An arginine stands out on the surface of the phage gp6-like head-tail connector protein. It sits at the end of a helix, next to leucine and phenylalanine side chains, and offers a partner both a positive charge and a long aliphatic stem to lie against.

This protein is our target, and its sequence is: MVVSDLTVELVADYIRADVTEETSKIINMCLQGAINYCCSYTGLEKSELDEYADMPLAVLALCAEFYDLRQFTVTTSNNVNRTTAQILDSYSKNLL

We begin with a 64-residue minibinder: SNYSLFFIFIMNLPPGVSPEEIRELRRGLDDIEARVDREERDPERRAQIKRDIRRSRRRLDELA

In silico complex, binder last:
């Protein structure tokens, strides 16, 4: 499975969210935001994300974080998960 | 408290975010700012969080 295979339905299943007309828009927002962040963090283009076996896990983990964050107040805000950061660091072209 | 993930989410949002979601995200930024004013004693950290809030508000304005 690669990043481009991810759908709203796959993300919803991973994060255990019900899919409705409203939540599907929110989940897509989280998915596109997670992809954008992974590209920014690593320096990779979107098309390059599919080359890395662990990248879908990083995207899914970010989707879970963004979706939970969107549902809760700022009192639940956190840094990027350590496992996600380790994956992104291993593929990053941005070494600083 | 660390607010970085909230700012990251806002800065990476795609176009087409609903007005209702924009309003909720603005409320989140207002809540962070109020908490920072009340609780953050380190002036350098307070200034950095406020810079991130300002940047995030500008992003939401662009998306609105």
């Amino acid at each position: 499975m690669v990043v481009s295979d991810l759908t709203v339905e796959l993300v919803a299943d991973y994060i255990r969210a019900d899919v409705t007309e409203e939540t599907s828009k929110i989940i897509n927002m989280c998915l596109q935001g997670a992809i954008n962040y992974c590209c920014s963090y690593t320096g990779l283009e979107k098309s390059e994300l599919d080359e890395y076996a662990d990248m879908p896990l990083a995207v899914l983990a970010l989707c879970a974080e963004f979706y939970d964050l969107r549902q809760f107040t700022v009192t639940t805000s956190n840094n990027v998960n350590r496992t996600t950061a380790q994956i992104l660091d291993s593929y990053s072209k941005n070494l600083l | 408290s660390n607010y970085s993930l909230f700012f990251i989410f806002i800065m990476n949002l795609p176009p087409g975010v609903s007005p209702e979601e924009i309003r909720e995200l603005r409320r989140g930024l207002d809540d962070i700012e109020a908490r920072v004013d009340r609780e953050e004693r380190d002036p350098e950290r307070r200034a950095q969080i406020k810079r991130d809030i300002r940047r995030s508000r500008r992003r939401l304005d662009e998306l609105a």

All structures here are computed, and every gain or loss in binding is a model's assessment of the interface, not a measurement.

At the start, the binder's first helix lays Leu5, Ile8 and Phe9 around target Phe66. The following loop covers target Met29, and the second helix brings Glu21 and Glu24 into salt bridges with the target's arginine, Arg70.

## Mutant 1: positions 4, 21 and 42

We change serine 4 to alanine, glutamate 21 to aspartate and aspartate 42 to serine. Ser4 grazes target Asn78 and Asn79, Glu21 lies against target Met29 while pairing with Arg70, and Asp42 has no lasting contact.

As far as binding the target goes, these changes are predicted to be detrimental. The model cannot place the mutant reliably, so there are no new contacts to read. Aspartate may be too short to reach Arg70, but its effect is not separated from the others.

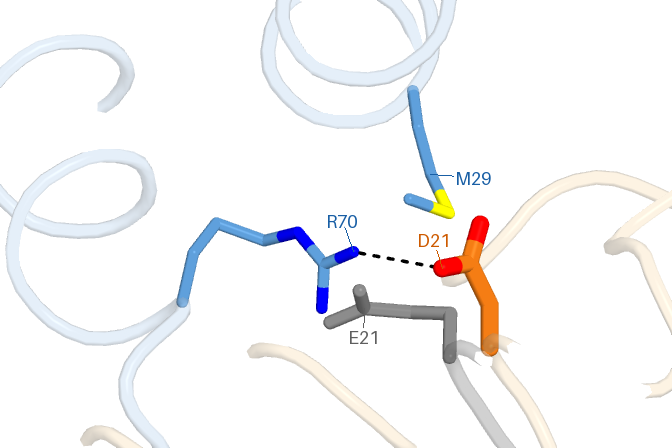
Glutamate 21 to aspartate, with the old side chain gray, the new one orange, and target Met29 and Arg70 blue. In every panel, a dashed line is a polar contact in that particular model; the text counts only contacts that most of the models share.

## Mutant 2: positions 12 and 31

Next come asparagine 12 to histidine and aspartate 31 to glutamate. Asn12, in the first helix, rests on target Gly33, Asn36 and Tyr37, with a backbone hydrogen bond to Asn36. Asp31, in the second, brushes target Val74.

With both in place, the binder is predicted to outperform the starting design, and it becomes the running best. His12 keeps the same partners and Glu31 finds no steady one, while binder Leu5 loses a backbone hydrogen bond to target Asn78. The contacts do not explain the gain.

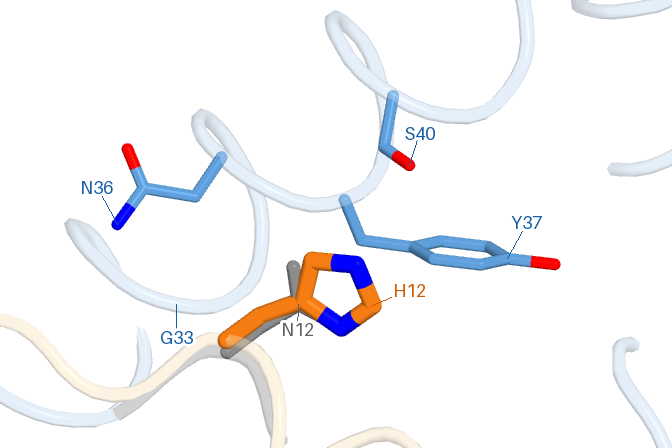
Asparagine 12 to histidine, beside target Gly33, Asn36, Tyr37 and Ser40.

## Mutant 3: positions 6, 11 and 28

This mutant changes phenylalanine 6 to tyrosine, methionine 11 to glutamine and glycine 28 to histidine. Phe6 only skims target Leu69, Gly28 skims target Val74, and Met11 has no regular partner.

The binder with these changes is expected to outbind the running best, and all three are carried forward. The binder shifts, setting Tyr6 against target Leu69 and Phe72, and His28 against target Arg70 and Phe72. Binder Glu31 and Ile32 also reach Phe72. Surrounding this aromatic loop residue probably helps, though no single change can take the credit.

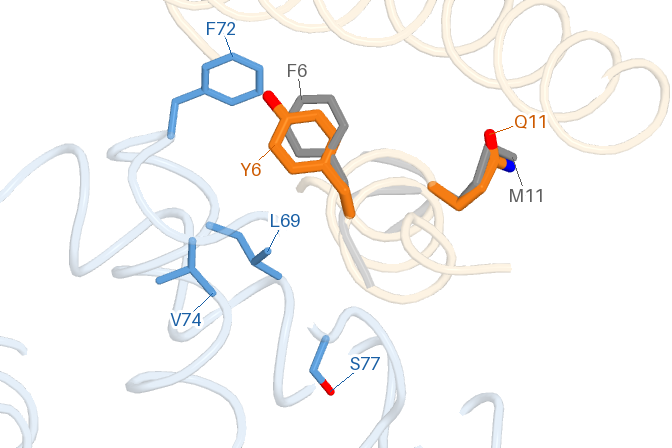
Phenylalanine 6 to tyrosine and methionine 11 to glutamine, with target Leu69, Phe72, Val74 and Ser77.

## Mutant 4: positions 5 and 21

Now take leucine 5 to isoleucine and glutamate 21 to glutamine. Leu5 lies among target Glu65, Phe66, Leu69, Asn78 and Val80, and Glu21 still pairs with target Arg70.

The pair is expected to lower affinity sharply, and no dependable bound arrangement emerges. Glutamine gives up the charge needed for the salt bridge, and isoleucine branches close to the helix backbone. Either could be responsible.

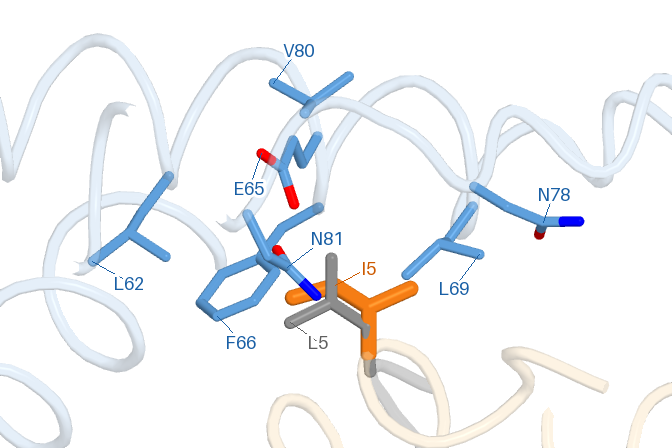
Leucine 5 to isoleucine, among target residues including Glu65, Phe66, Leu69 and Asn78.

## Mutant 5: position 28

The only change is histidine 28 to tyrosine. His28 contacts both Arg70 and Phe72 of the target.

For predicted binding, the change is strongly detrimental. Tyr28 touches target Phe72 and Thr73 but leaves Arg70, and the binder moves, taking its Ile32 and Arg35 off Phe72. The larger ring probably cannot fit where histidine does.

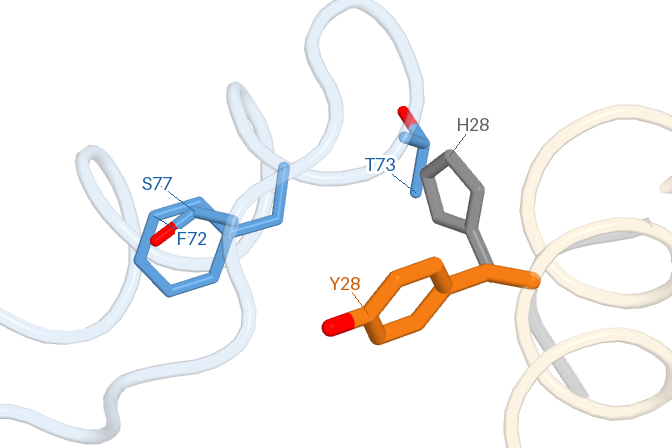
Histidine 28 to tyrosine near target Phe72, Thr73 and Ser77, with the old binder laid onto the new pose.

## Mutant 6: positions 6, 12 and 28

Here we change tyrosine 6 to phenylalanine, histidine 12 to asparagine and histidine 28 to glutamate. On the target, Tyr6 touches Leu69 and Phe72, His12 touches Gly33, Asn36 and Tyr37, and His28 touches Arg70 and Phe72.

With these in place, the binder is modelled to underperform the running best. Asn12 keeps the same partners, but Phe6 and Glu28 meet target Val74 instead of Phe72. Glu28 does form a salt bridge with Arg70, which apparently cannot make up for the lost packing.

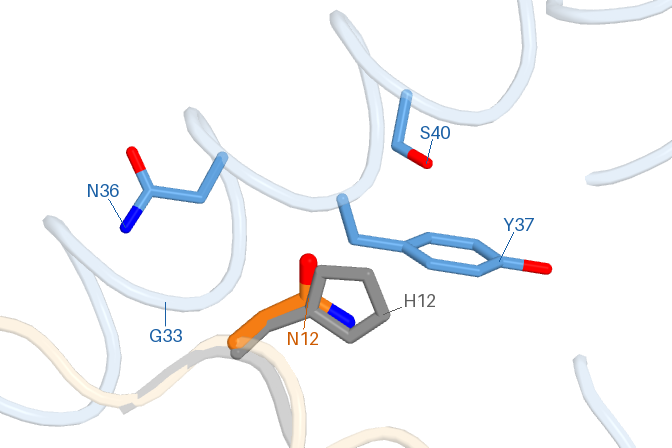
Histidine 12 to asparagine, beside target Gly33, Asn36, Tyr37 and Ser40.

## Mutant 7: position 5

Consider leucine 5 to glycine, which removes the side chain touching target Glu65, Phe66, Leu69, Asn78 and Val80.

The binder with glycine is predicted to outbind the running best, and takes its place. Gly5 makes a backbone-to-backbone hydrogen bond with target Asn78, and binder Ser4 gains a hydrogen bond to target Asn79. Leucine permits the Asn78 bond in some designs, so the likely advantage is room for this target loop to settle against both binder positions.

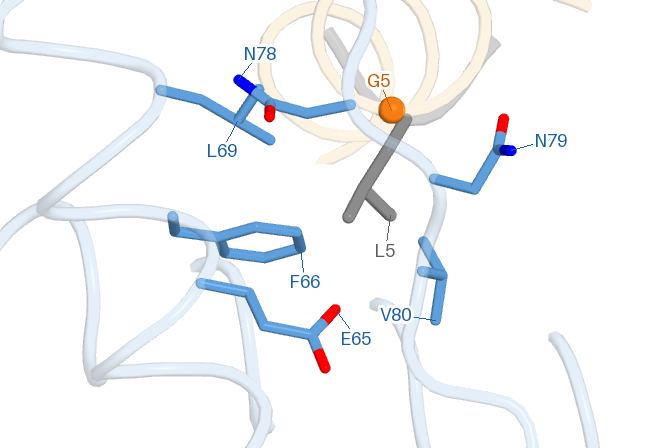
Leucine 5 to glycine, with target Glu65, Phe66, Leu69, Asn78, Asn79 and Val80.

## Mutant 8: positions 5, 21 and 28

We change glycine 5 to leucine, glutamate 21 to aspartate and histidine 28 to glycine. Gly5 bonds to target Asn78, Glu21 contacts target Met29 and Arg70, and His28 spans target Arg70 and Phe72.

Together they are expected to lower affinity greatly. Leu5 keeps the backbone bond, but Asp21 lies against Phe72 with no salt bridge, and binder Glu31, Ile32 and Arg35 all leave that ring. The damage plausibly comes from the second helix, where neither altered position now holds Arg70.

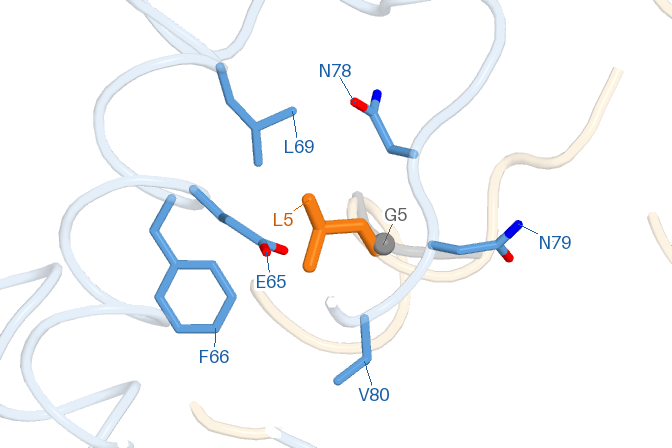
Glycine 5 to leucine, with target Glu65, Phe66, Leu69, Asn78, Asn79 and Val80.

## Mutant 9: positions 6 and 12

This mutant combines tyrosine 6 to phenylalanine with histidine 12 to asparagine. Tyr6 rests on target Leu69 and Phe72, and His12 on target Asn36 and Tyr37.

As far as computed binding goes, the combination is highly detrimental. Phe6 trades Phe72 for target Thr73, and binder His28 and Glu31 lose Phe72 too. Asn12 retains histidine's contacts, which hints that the tyrosine hydroxyl matters, although it is not tested alone.

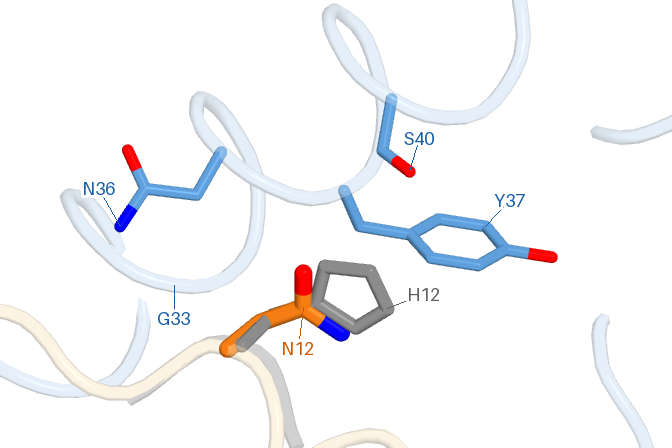
Histidine 12 to asparagine, facing target Gly33, Asn36, Tyr37 and Ser40.

## Mutant 10: position 28

Changing histidine 28 to asparagine puts an amide in place of the ring that meets target Arg70 and Phe72.

With asparagine in place, the binder is predicted to fall far below the running best. Asn28 keeps Phe72 but loses Arg70, and binder Arg35 comes off Phe72. As with tyrosine, touching Phe72 without Arg70 seems insufficient.

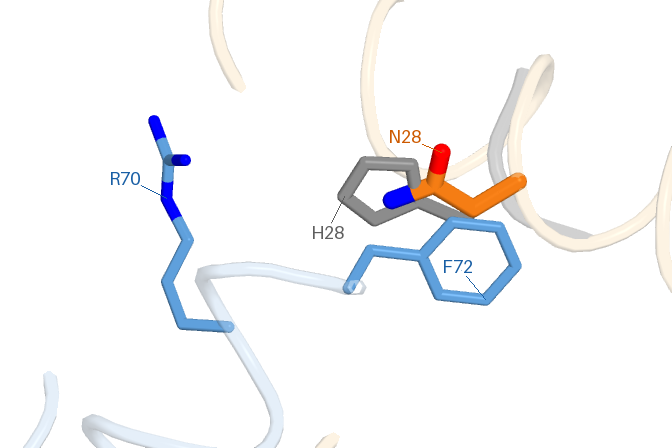
Histidine 28 to asparagine, with target Arg70 and Phe72.

## Mutant 11: positions 4, 6 and 12

The changes are serine 4 to alanine, tyrosine 6 to leucine and histidine 12 to asparagine. Ser4 hydrogen-bonds to target Asn79, Tyr6 covers target Leu69 and Phe72, and His12 meets target Asn36 and Tyr37.

This binder is expected to underperform the running best by a wide margin. Ala4 touches Asn79 without the hydrogen bond, Leu6 hardly reaches Leu69, and binder Glu31, Ile32 and Arg35 release Phe72. Asn12 again preserves the local contacts, so the visible losses point toward positions 4 and 6.

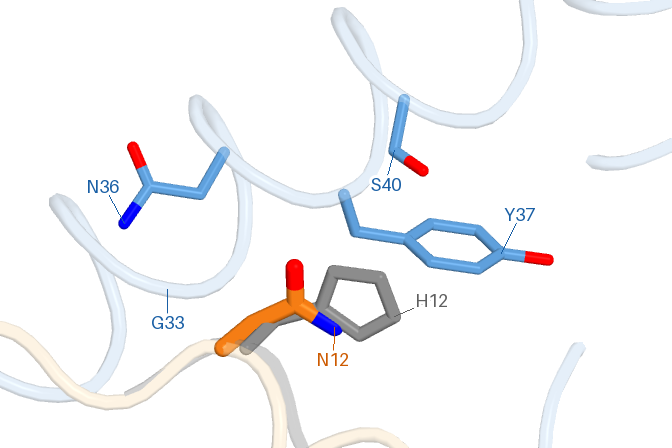
Histidine 12 to asparagine, near target Gly33, Asn36, Tyr37 and Ser40.

## Mutant 12: position 8

We change isoleucine 8 to tyrosine. Ile8, in the first helix, nestles against the rings of target Tyr37 and Phe66.

The change is expected to reduce affinity severely, and the model finds no convincing placement. The space beside those rings probably suits a compact aliphatic group better than a long aromatic one with a polar tip.

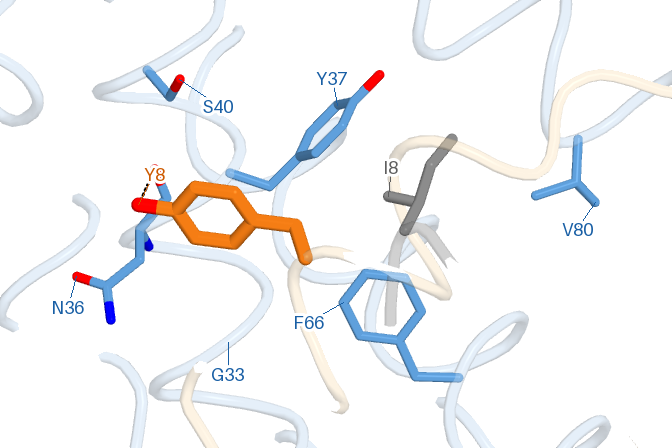
Isoleucine 8 to tyrosine, among target residues including Tyr37, Phe66 and Val80.

## Mutant 13: position 25

Next is leucine 25 to aspartate. Leu25, in the second helix, makes only glancing contact with target Arg70.

For binding, the change is predicted to be very detrimental. Asp25 finds no steady partner, the binder shifts, and its Tyr6 and His28 both lose target Phe72. Leucine may support the binder's own helical packing, which a charged residue with low helix propensity would disturb.

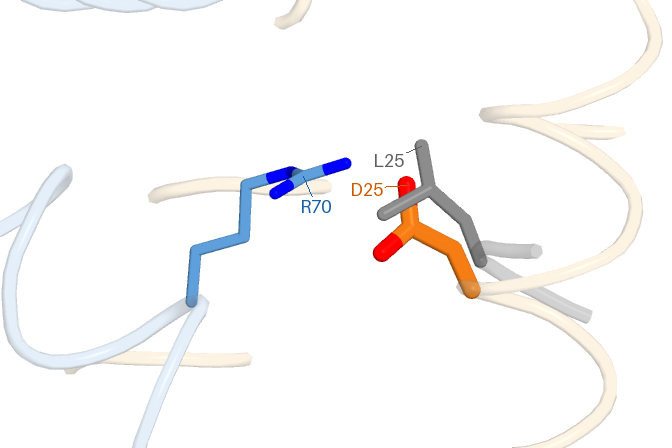
Leucine 25 to aspartate, with target Arg70.

## Mutant 14: positions 5 and 28

Here glycine 5 to leucine accompanies histidine 28 to serine. Gly5 bonds to the backbone of target Asn78, and His28 lies against target Arg70 and Phe72.

With both in place, the binder is computed to trail far behind the running best. In a shifted pose, Leu5 contacts target Glu65, Phe66 and Leu69, but the hydrogen bonds to target Asn78 and Asn79 disappear. Ser28 merely grazes target Thr73. Both helices appear to lose part of their hold.

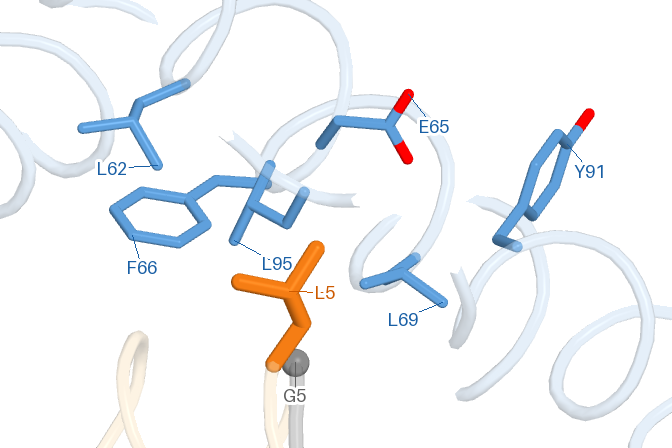
Glycine 5 to leucine near target Glu65, Phe66 and Leu69, with the old binder laid onto the new pose.

## Mutant 15: position 9

We change phenylalanine 9 to isoleucine. Phe9 projects from the first helix onto target Met29, Phe66 and Arg70.

The binder with isoleucine is predicted to underperform the running best substantially. Ile9 touches target Cys30, Ala34 and Phe66, and the binder repositions, separating its Ile8 from Phe66 and its Tyr6 from target Phe72. Hydrophobicity alone seems a poor substitute for the ring's shape and reach.

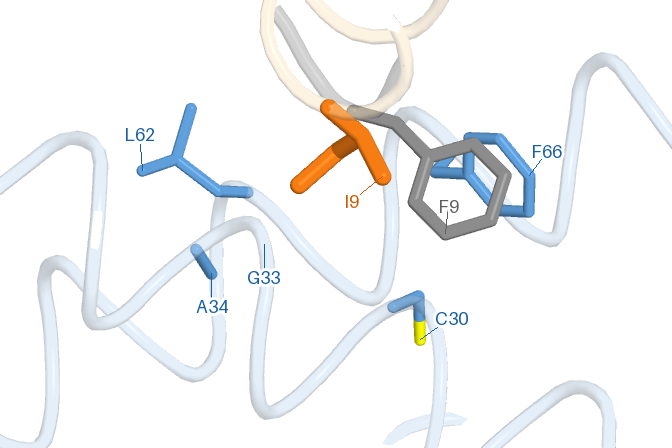
Phenylalanine 9 to isoleucine near target Cys30, Ala34 and Phe66, with the old binder laid onto the new pose.

## Mutant 16: position 9

Changing phenylalanine 9 to glutamine offers target Met29, Phe66 and Arg70 a flexible polar side chain in place of the ring.

This is expected to lower affinity steeply. Gln9 touches Phe66 and Arg70 and hydrogen-bonds to the Phe66 backbone, but the binder shifts, and both this position and its Leu13 lose Met29. The new bond probably does not repay burying an amide and giving up aromatic packing.

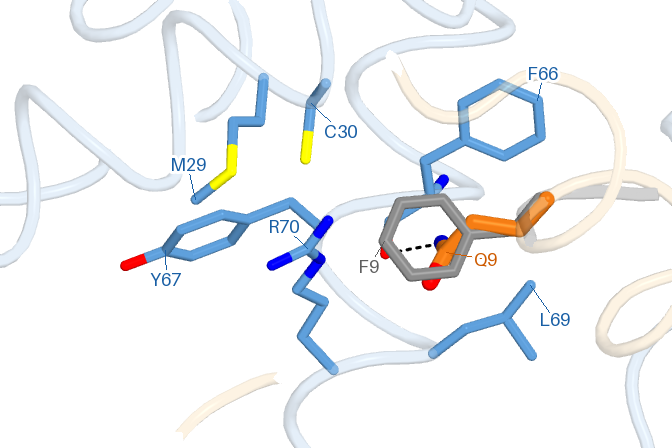
Phenylalanine 9 to glutamine, among target residues including Met29, Phe66 and Arg70.

## What this target wants

The best design overall is mutant 7, predicted to bind far better than the start, with a confidently modelled interface. It carries leucine 5 to glycine, phenylalanine 6 to tyrosine, methionine 11 to glutamine, asparagine 12 to histidine, glycine 28 to histidine and aspartate 31 to glutamate.

Its sequence is: SNYSGYFIFIQHLPPGVSPEEIRELRRHLDEIEARVDREERDPERRAQIKRDIRRSRRRLDELA

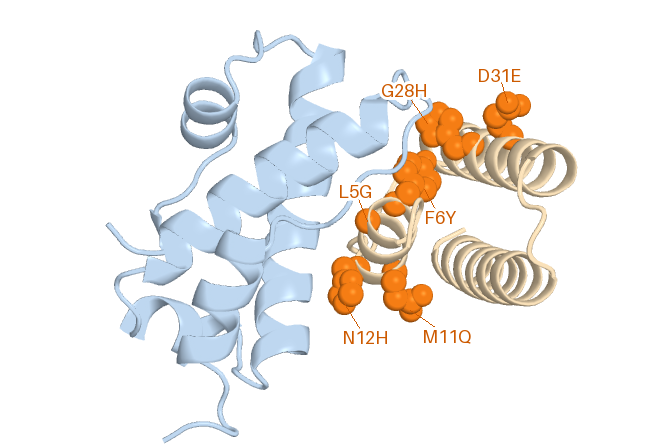
The whole final complex, with the target pale blue, the binder pale orange, and side chains that differ from the start as orange spheres.

In the binder's first helix, the predictions favor a compact isoleucine at 8 against target Tyr37 and Phe66, and a phenylalanine ring at 9 across target Met29, Phe66 and Arg70. They favor glycine at 5, which joins Ser4 in hydrogen-bonding to the target loop at Asn78 and Asn79. Tyrosine at 6 and histidine at 12 accompany the better designs, though neither is tested alone.

In the second helix, they favor histidine at 28, the only residue tried there that packs against both target Arg70 and Phe72. Binder Glu31, Ile32 and Arg35 help Tyr6 surround that ring. Leucine at 25 is preferred to aspartate despite its scant contact, and glutamate at 21 appears to supply the charge and reach for Arg70, though it is only ever changed alongside other positions.

The predictions argue against tyrosine at 8 or 28, a smaller residue at 28, and loss of the ring at 9. More broadly, they tend to disfavor changes that draw the binder away from target Arg70 and Phe72, even when a new salt bridge or hydrogen bond comes in exchange.